# Fitting a minibinder to ribosomal protein bS6

How can a small protein cover a greasy patch while also satisfying the charges around it? That is the problem posed by small ribosomal subunit protein bS6 from Candidatus Paceibacterota, where hydrophobic side chains on a β-sheet lie beside a stretch rich in glutamate. The starting 74-residue minibinder meets this site with its first helix, the following loop and a strand. All structures and outcomes here are computed, and none has been confirmed by experiment.

Target sequence: MKLKTTAKIKLYELTYLVSGSFTDSELTKVQEAVQALVKKHKGVIKSEDAWGKKSLAYGIRQAGKTHTEAHFIHLIVELDSAKAPAFERDVYLNNDVIRHLLVEAEAIEKIEAEEKLKEKLGKAEK

Starting binder, the first lead: QEELERRRRRLRKIRIKLIAALLQYLEPDSTARVKLRFKDGKWVFTFPENYKMSESGKERFEKEIKKILKEEEQ

Co-folded model of the target and the binder:
């Protein structure tokens, strides 16, 4: 019987690619759009890192373009596990996202996210 | 303590490289059921039954994973 459901909040790791041809300003707008998708699904962003522009192992076709390099963006997010498929679908449907990977975070990623949050809060208190 | 933190950073570095490789080879479909875990001293990939990767793509992916793990071991 499924009478009362408590949200199963899990920590997820989202990594996605954006065209290497995007400027920093264009990349930031994509990051903001993905952040908005996290909020749309009532998630909480625990960390976000730009891993930099990197060459791809092969040319990836997407949106009528062959990409040979891309910006790698990584997030740790808290999200109700019931919402994860819909969140992933919204990320998939964003044409500025070449590829994405959404997986459950490991204990290591949880610790790192907490350390990065503490560092940001320390800087904000200046 | 300090030794534990070095191990965590090393495992994190390896995970990042494995994620970057995996991200490039999975077909754009649903990945919410894909898991990457470090368990009993090994990196374990769990894929849903319906994921698709060509035979040559799978071979290239497996080679890349072996290369990453070999380079990161001391």
């Amino acid at each position: 019987m499924k009478l009362k459901t408590t949200a199963k909040i899990k920590l997820y790791e989202l990594t996605y690619l954006v065209s290497g041809s995007f400027t920093d300003s264009e990349l930031t707008k994509v990051q903001e759009a993905v952040q908005a998708l996290v909020k749309k699904h009532k998630g909480v962003i625990k960390s976000e890192d730009a891993w930099g522009k990197k060459s791809l192992a092969y040319g990836i076709r997407q949106a009528g373009k062959t990409h040979t390099e891309a910006h790698f963006i990584h997030l740790i997010v808290e999200l109700d596990s019931a919402k994860a498929p819909a969140f992933e679908r919204d990320v998939y449907l964003n044409n500025d996202v070449i590829r994405h990977l959404l997986v459950e975070a490991e204990a290591i990623e949880k610790i790192e996210a907490e350390e990065k949050l503490k560092e940001k809060l320390g800087k904000a208190e200046k | 303590q300090e030794e534990l933190e070095r191990r965590r950073r090393r495992l994190r570095k390896i995970r990042i490289k494995l994620i970057a490789a995996l991200l490039q080879y999975l077909e754009p479909d649903s990945t919410a059921r894909v898991k990457l875990r470090f368990k009993d001293g090994k990196w374990v990939f769990t894929f849903p039954e319906n994921y698709k990767m060509s035979e040559s793509g799978k071979e290239r992916f497996e080679k890349e994973i072996k290369k990453i793990l070999k380079e990161e071991e001391q």

## 1. R8W, R12H and R15Y

Binder Arg8 rests on target Ile111. Binder Arg12 and Arg15 both form salt bridges with target Glu13 and Glu109, and Arg12 also pairs with Glu112.

For this variant, the predicted strength of binding shrinks. It has no reliable pose from which to read contacts. Stripping positive charge from a helix that faces glutamates is a plausible cause, though added bulk could also matter.

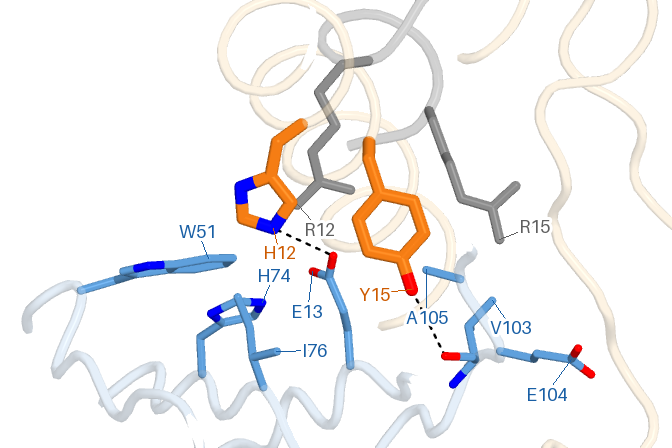
R12H and R15Y near target Glu13, Trp51 and Glu104, with old side chains gray, new ones orange and target residues blue. In every panel, a dashed line is a polar contact in that particular model; a bond that most other predictions lack is treated as absent in the text.

## 2. Y25L and K35R

Binder Tyr25 lies against target Tyr58, while binder Lys35 grazes target Glu104.

The variant shows unchanged predicted binding. Leu25 still meets Tyr58, suggesting that an aromatic ring is optional here. Arg35 bridges to Glu104, but binder Gln24 loses its backbone hydrogen bond to Tyr58. The starting design remains the current lead.

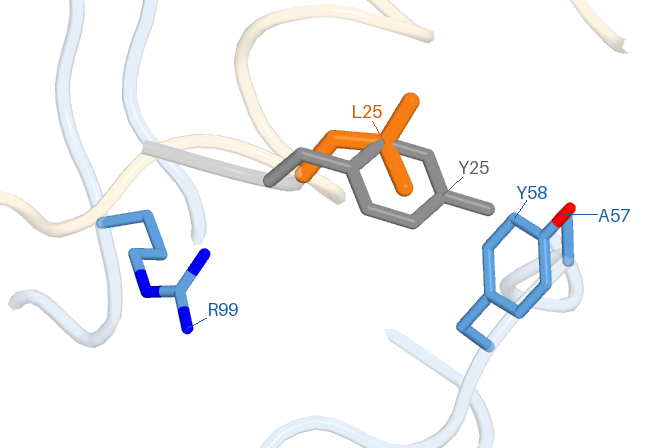
Y25L beside target Ala57, Tyr58 and Arg99.

## 3. T31R and A32G

In the binder's loop, Thr31 hydrogen-bonds to target Glu88 and the Leu102 backbone, and Ala32 bonds to Glu88 through its own backbone.

Computed scoring places the variant level with the current lead, which stays. Arg31 finds no lasting partner and Gly32 only brushes Glu88, so the original hydrogen bonds appear dispensable.

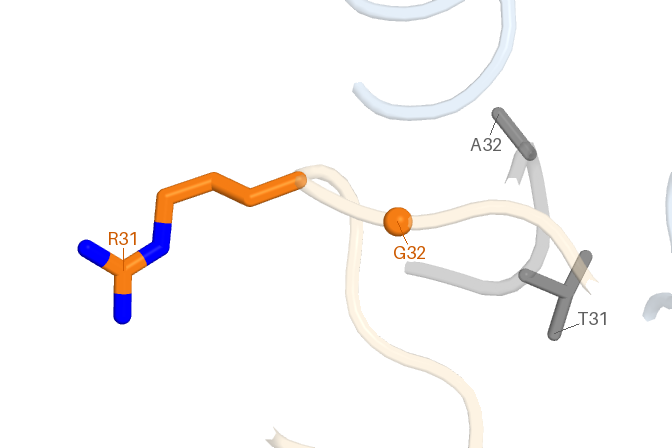
T31R and A32G, with the old binder overlaid on the new pose and no target residue near enough to draw.

## 4. L23F and L26M

Binder Leu23 nestles among target Thr15, Leu17, Phe72, Arg99, His100 and Leu101. The backbone of binder Leu26 hydrogen-bonds to Arg99.

In silico, affinity declines relative to the current lead, and no trustworthy pose emerges. A phenyl ring may be too large for the enclosed space at position 23, although Met26 could share the blame.

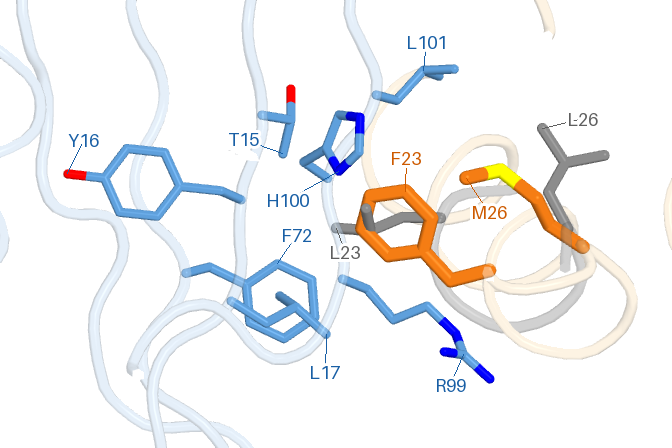
L23F and L26M near target Leu17, Phe72, Arg99 and Leu101.

## 5. L23V and A32G

These changes shorten binder Leu23, in its pocket on the target's sheet, and binder Ala32, whose backbone bonds to target Glu88.

The predicted strength of binding grows, making this variant the current lead. Val23 keeps leucine's neighbors and Gly32 keeps the hydrogen bond. Binder Gln24 now reaches target Phe72, and binder Val34 reaches target Leu101. A smaller side chain may let the helix settle closer, which would fit the phenylalanine result, but neither change is tested alone.

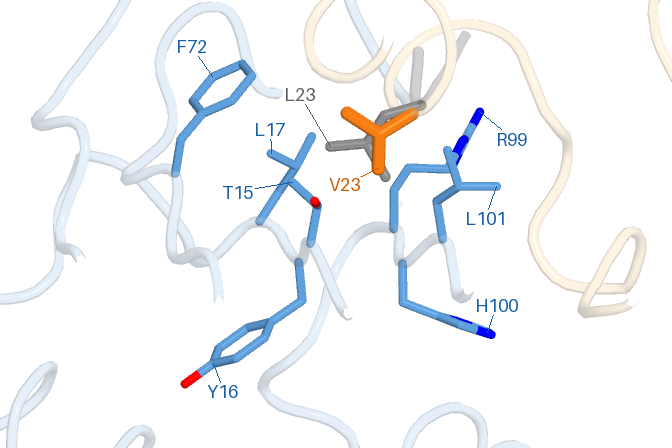
L23V among target Thr15, Leu17, Phe72 and Leu101.

## 6. E5R and R8F

Near the start of the binder's helix, Glu5 has no stable contact and Arg8 only skims target Ile108.

The variant shows no change in modelled binding and is set aside. Arg5 stays unengaged, while Phe8 lies on target Ile108 and Ile111. Extra hydrophobic contact at this edge apparently adds little.

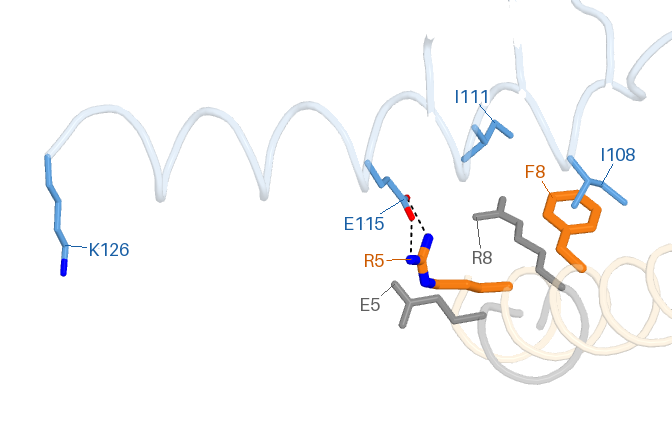
E5R and R8F near target Ile108, Ile111 and Glu115.

## 7. R8K and L11I

Binder Leu11 leans on target Ile108, which binder Arg8 just reaches.

Computed scoring puts this variant even with the current lead, which is retained. Neither Lys8 nor Ile11 holds a contact. With both gains and losses making little difference here, this end of the helix seems peripheral.

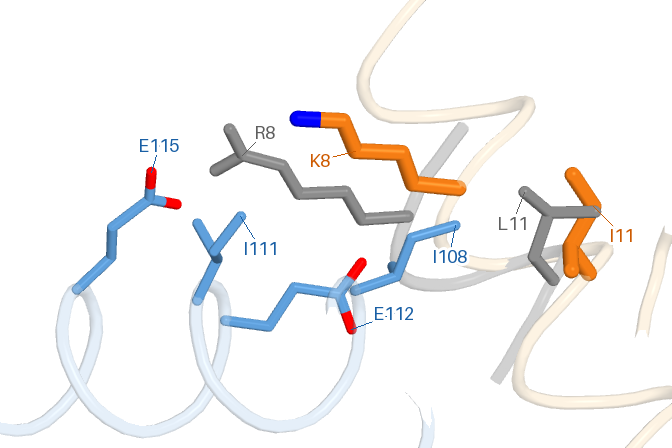
R8K and L11I near target Ile108, Ile111 and Glu112.

## 8. L26Q, L36I and R37Y

Binder Leu26 makes its backbone bond to target Arg99. On the binder's strand, Leu36 grazes target Val103 and Glu106, and Arg37 rests on Glu106.

In silico, affinity improves, and the variant becomes the current lead. Gln26 keeps the backbone bond and adds a hydrogen bond to the target His100 backbone, which leucine's side chain cannot make. Ile36 settles on Val103 and Tyr37 on Glu106. Binder Asp29 also gains target Tyr92, and binder Arg33 gains target Tyr12 and Ala84. The loop and strand may be better seated, but no single change can take the credit.

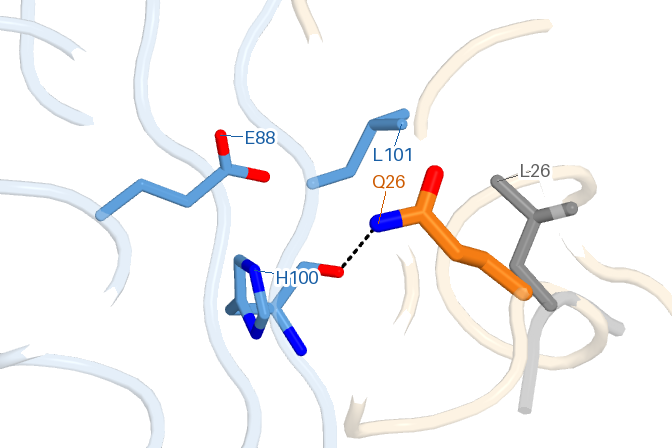
L26Q beside target Glu88, His100 and Leu101.

## 9. R8L and R33V

Binder Arg8 brushes target Ile111. Binder Arg33 stretches across target Tyr12, Ala84, Pro85, Leu102 and Glu104, and pairs with Glu88.

The predicted strength of binding persists, so the current lead stands. Leu8 remains marginal. Val33 gives up the salt bridge but covers Tyr12, Leu102, Val103 and Glu104, while binder Lys35 pairs with Glu104. These gains may offset the loss.

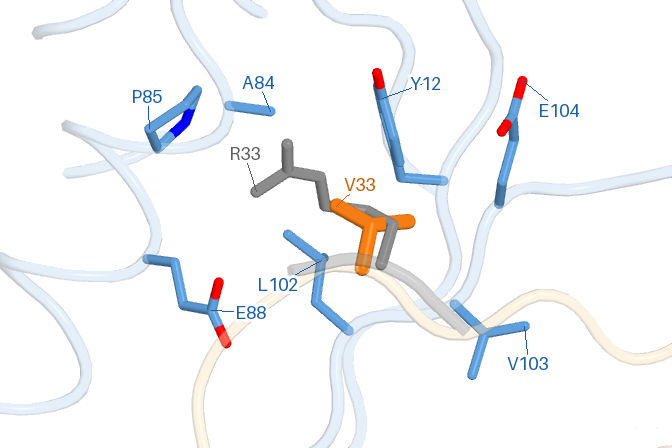
R33V near target Tyr12, Glu88, Leu102 and Val103.

## 10. R8L, I19K and T31S

Binder Ile19 sits on target Thr15. Binder Arg8 and Thr31 make only glancing contact with target Ile111 and Glu88, respectively.

The variant shows unchanged predicted binding and is not kept. Leu8 is unengaged and Ser31 marginal. Lys19 lies along target Trp51 and Leu101, pairs with Glu13 and hydrogen-bonds to His74. The cost of removing water from its charge may cancel these gains.

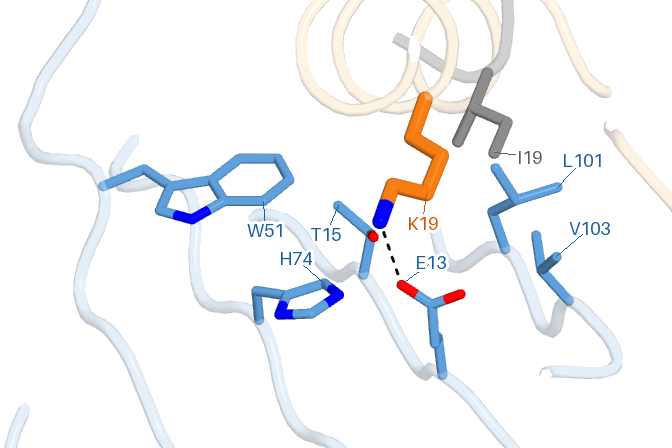
I19K among target Glu13, Trp51, His74 and Leu101.

## 11. E5R, D29G and K35R

Binder Glu5 has no regular partner, Asp29 lies on target Tyr92, and Lys35 lies on target Glu104.

Computed scoring places the variant alongside the current lead, which stays. Arg5 remains free and Gly29 nearly loses Tyr92. Arg35 adds a salt bridge to target Glu106, but binder Arg33 loses its bridge to Glu88, so one ion pair may simply replace another.

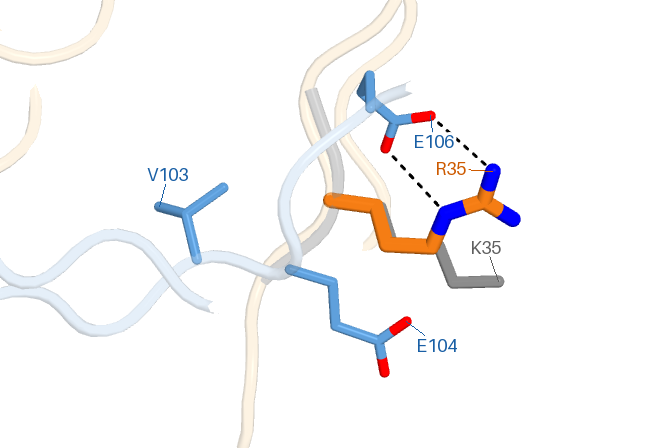
K35R beside target Val103, Glu104 and Glu106.

## 12. I19K and K35R

Two earlier changes are combined, replacing binder Ile19 on target Thr15 and binder Lys35 on target Glu104.

In silico, affinity is on par with the current lead, and neither change is carried forward. Lys19 again pairs with target Glu13 and Arg35 with Glu106, while binder Arg33 again releases Glu88. New salt bridges do not guarantee a better prediction.

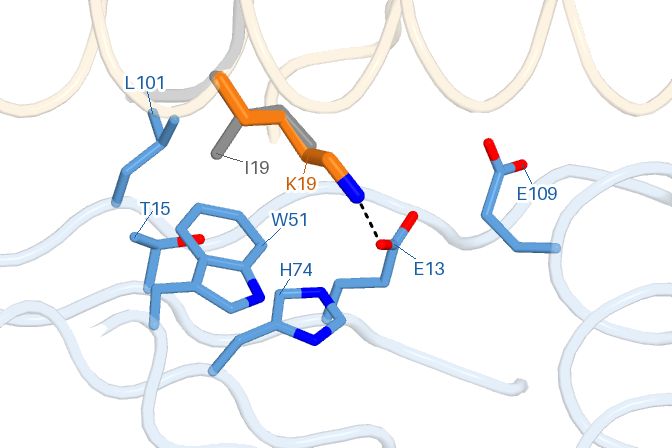
I19K near target Glu13, Thr15, Trp51 and His74.

## 13. Q1S and I16K

Binder Gln1 makes no lasting contact, and binder Ile16 rests on target Trp51.

The predicted strength of binding grows, and this variant takes over as the current lead. Ser1 stays clear of the target. Lys16 keeps the Trp51 contact and pairs with target Glu112, despite approaching the like-charged Lys116. Lysine is the likelier contributor, since its hydrocarbon stem suits an aromatic face and its tip suits a carboxylate, but the changes are not separated.

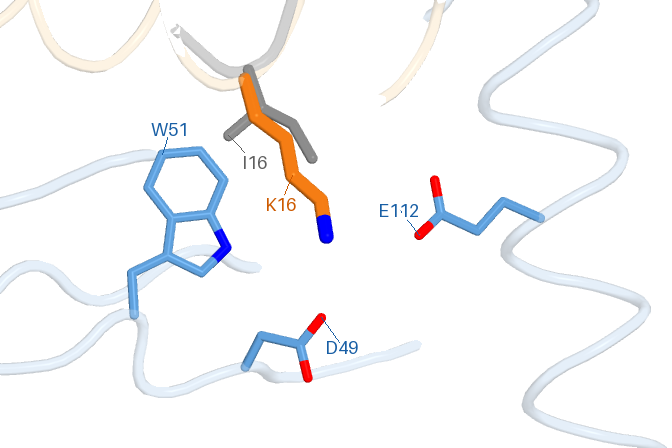
I16K near target Asp49, Trp51 and Glu112.

## 14. L22I, R33L and K35Y

Binder Leu22 touches target Leu101, Arg33 spans target Tyr12, Ala84, Pro85 and Leu102, and Lys35 meets target Glu104.

The variant shows reduced predicted binding and is dropped. Ile22 retains Leu101, Leu33 covers much the same surface as valine did, and Tyr35 hydrogen-bonds to Glu104. However, the binder's helix loses contacts with target Ile108, Trp51 and Phe72. A shifted helix or the loss of positive charge could be responsible. Since Val33 was tolerated, losing Arg33 alone is an unlikely explanation.

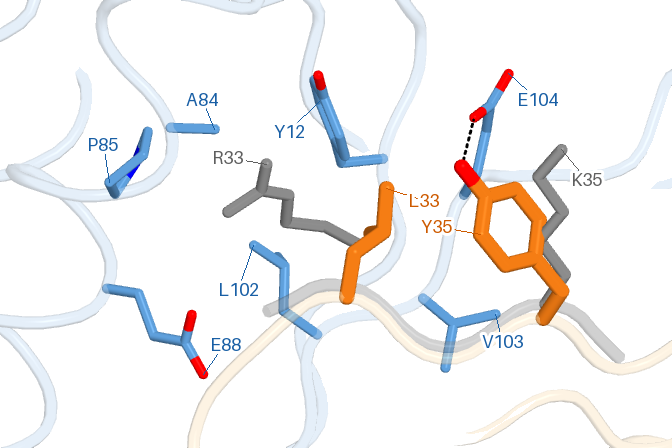
R33L and K35Y near target Tyr12, Leu102 and Glu104.

## 15. A20P and K35I

Binder Ala20 fits against target Trp51 and Phe72, and binder Lys35 against target Glu104.

Computed scoring places the variant below the current lead, which stands. Both new residues keep those neighbors, but binder Val23 loses target Thr15, and binder Gln26 loses its backbone bond to target Arg99. Proline lacks the amide hydrogen a helix needs and may distort it. Ile35 also removes a positive charge beside glutamates.

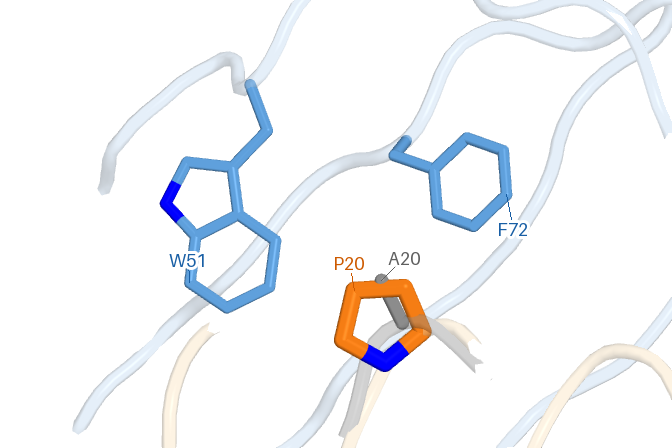
A20P against target Trp51 and Phe72.

## 16. L22F and K35R

Binder Leu22 lies on target Leu101, and binder Lys35 on target Glu104.

In silico, affinity improves over the current lead, and both changes are kept. Phe22 stays on Leu101, Arg35 bridges to target Glu106, and binder Arg33 regains Glu88, though the Gln26 bond to target His100 disappears. Earlier variants carrying K35R were level, which hints that the broader ring at position 22, or the combination, is what helps.

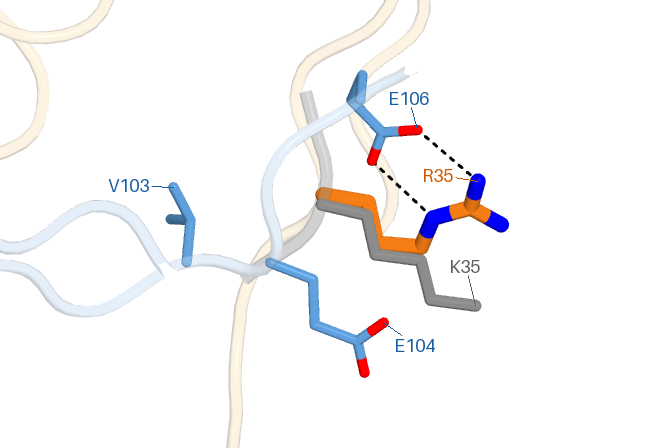
K35R near target Val103, Glu104 and Glu106.

## What the predictions favor for this target

The last variant is the best overall, with a confidently modelled interface and predicted binding far better than at the start. It carries Q1S, I16K, L22F, L23V, L26Q, A32G, K35R, L36I and R37Y.

Final binder: SEELERRRRRLRKIRKKLIAAFVQYQEPDSTGRVRIYFKDGKWVFTFPENYKMSESGKERFEKEIKKILKEEEQ

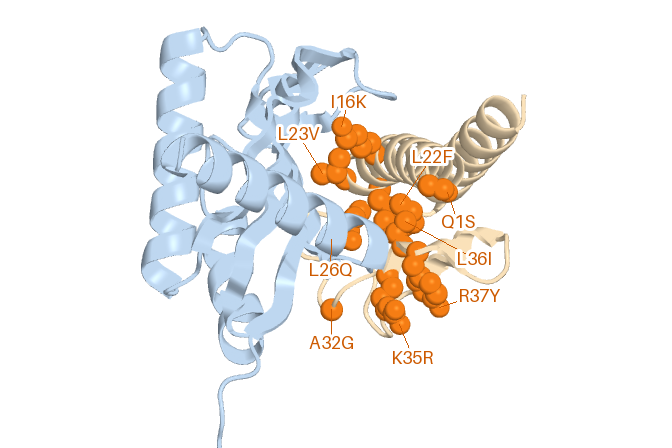
The final complex, with the target pale blue, the binder pale orange and side chains that differ from the start shown as orange spheres.

At the center, the predictions favor a compact hydrophobic residue at binder position 23, among target Leu17, Phe72 and Leu101. Around it, binder Ala20 meets Phe72, Phe22 covers Leu101, and Gln24 and Tyr25 engage the target's loop at Ala57 and Tyr58. Binder Gln26 bonds to target Arg99 through its backbone.

On the flanks, they favor long, positive side chains: binder Arg12 and Arg15 facing target Glu13, Glu109 and Glu112, Lys16 lying on Trp51, and Arg35 facing Glu106, where Tyr37 also rests. Binder positions 5, 8 and 31 appear tolerant.

Although each was tested only alongside other changes, the predictions argue against a bulky ring at position 23, proline at position 20, and removing the positive charges at positions 12, 15 and 35.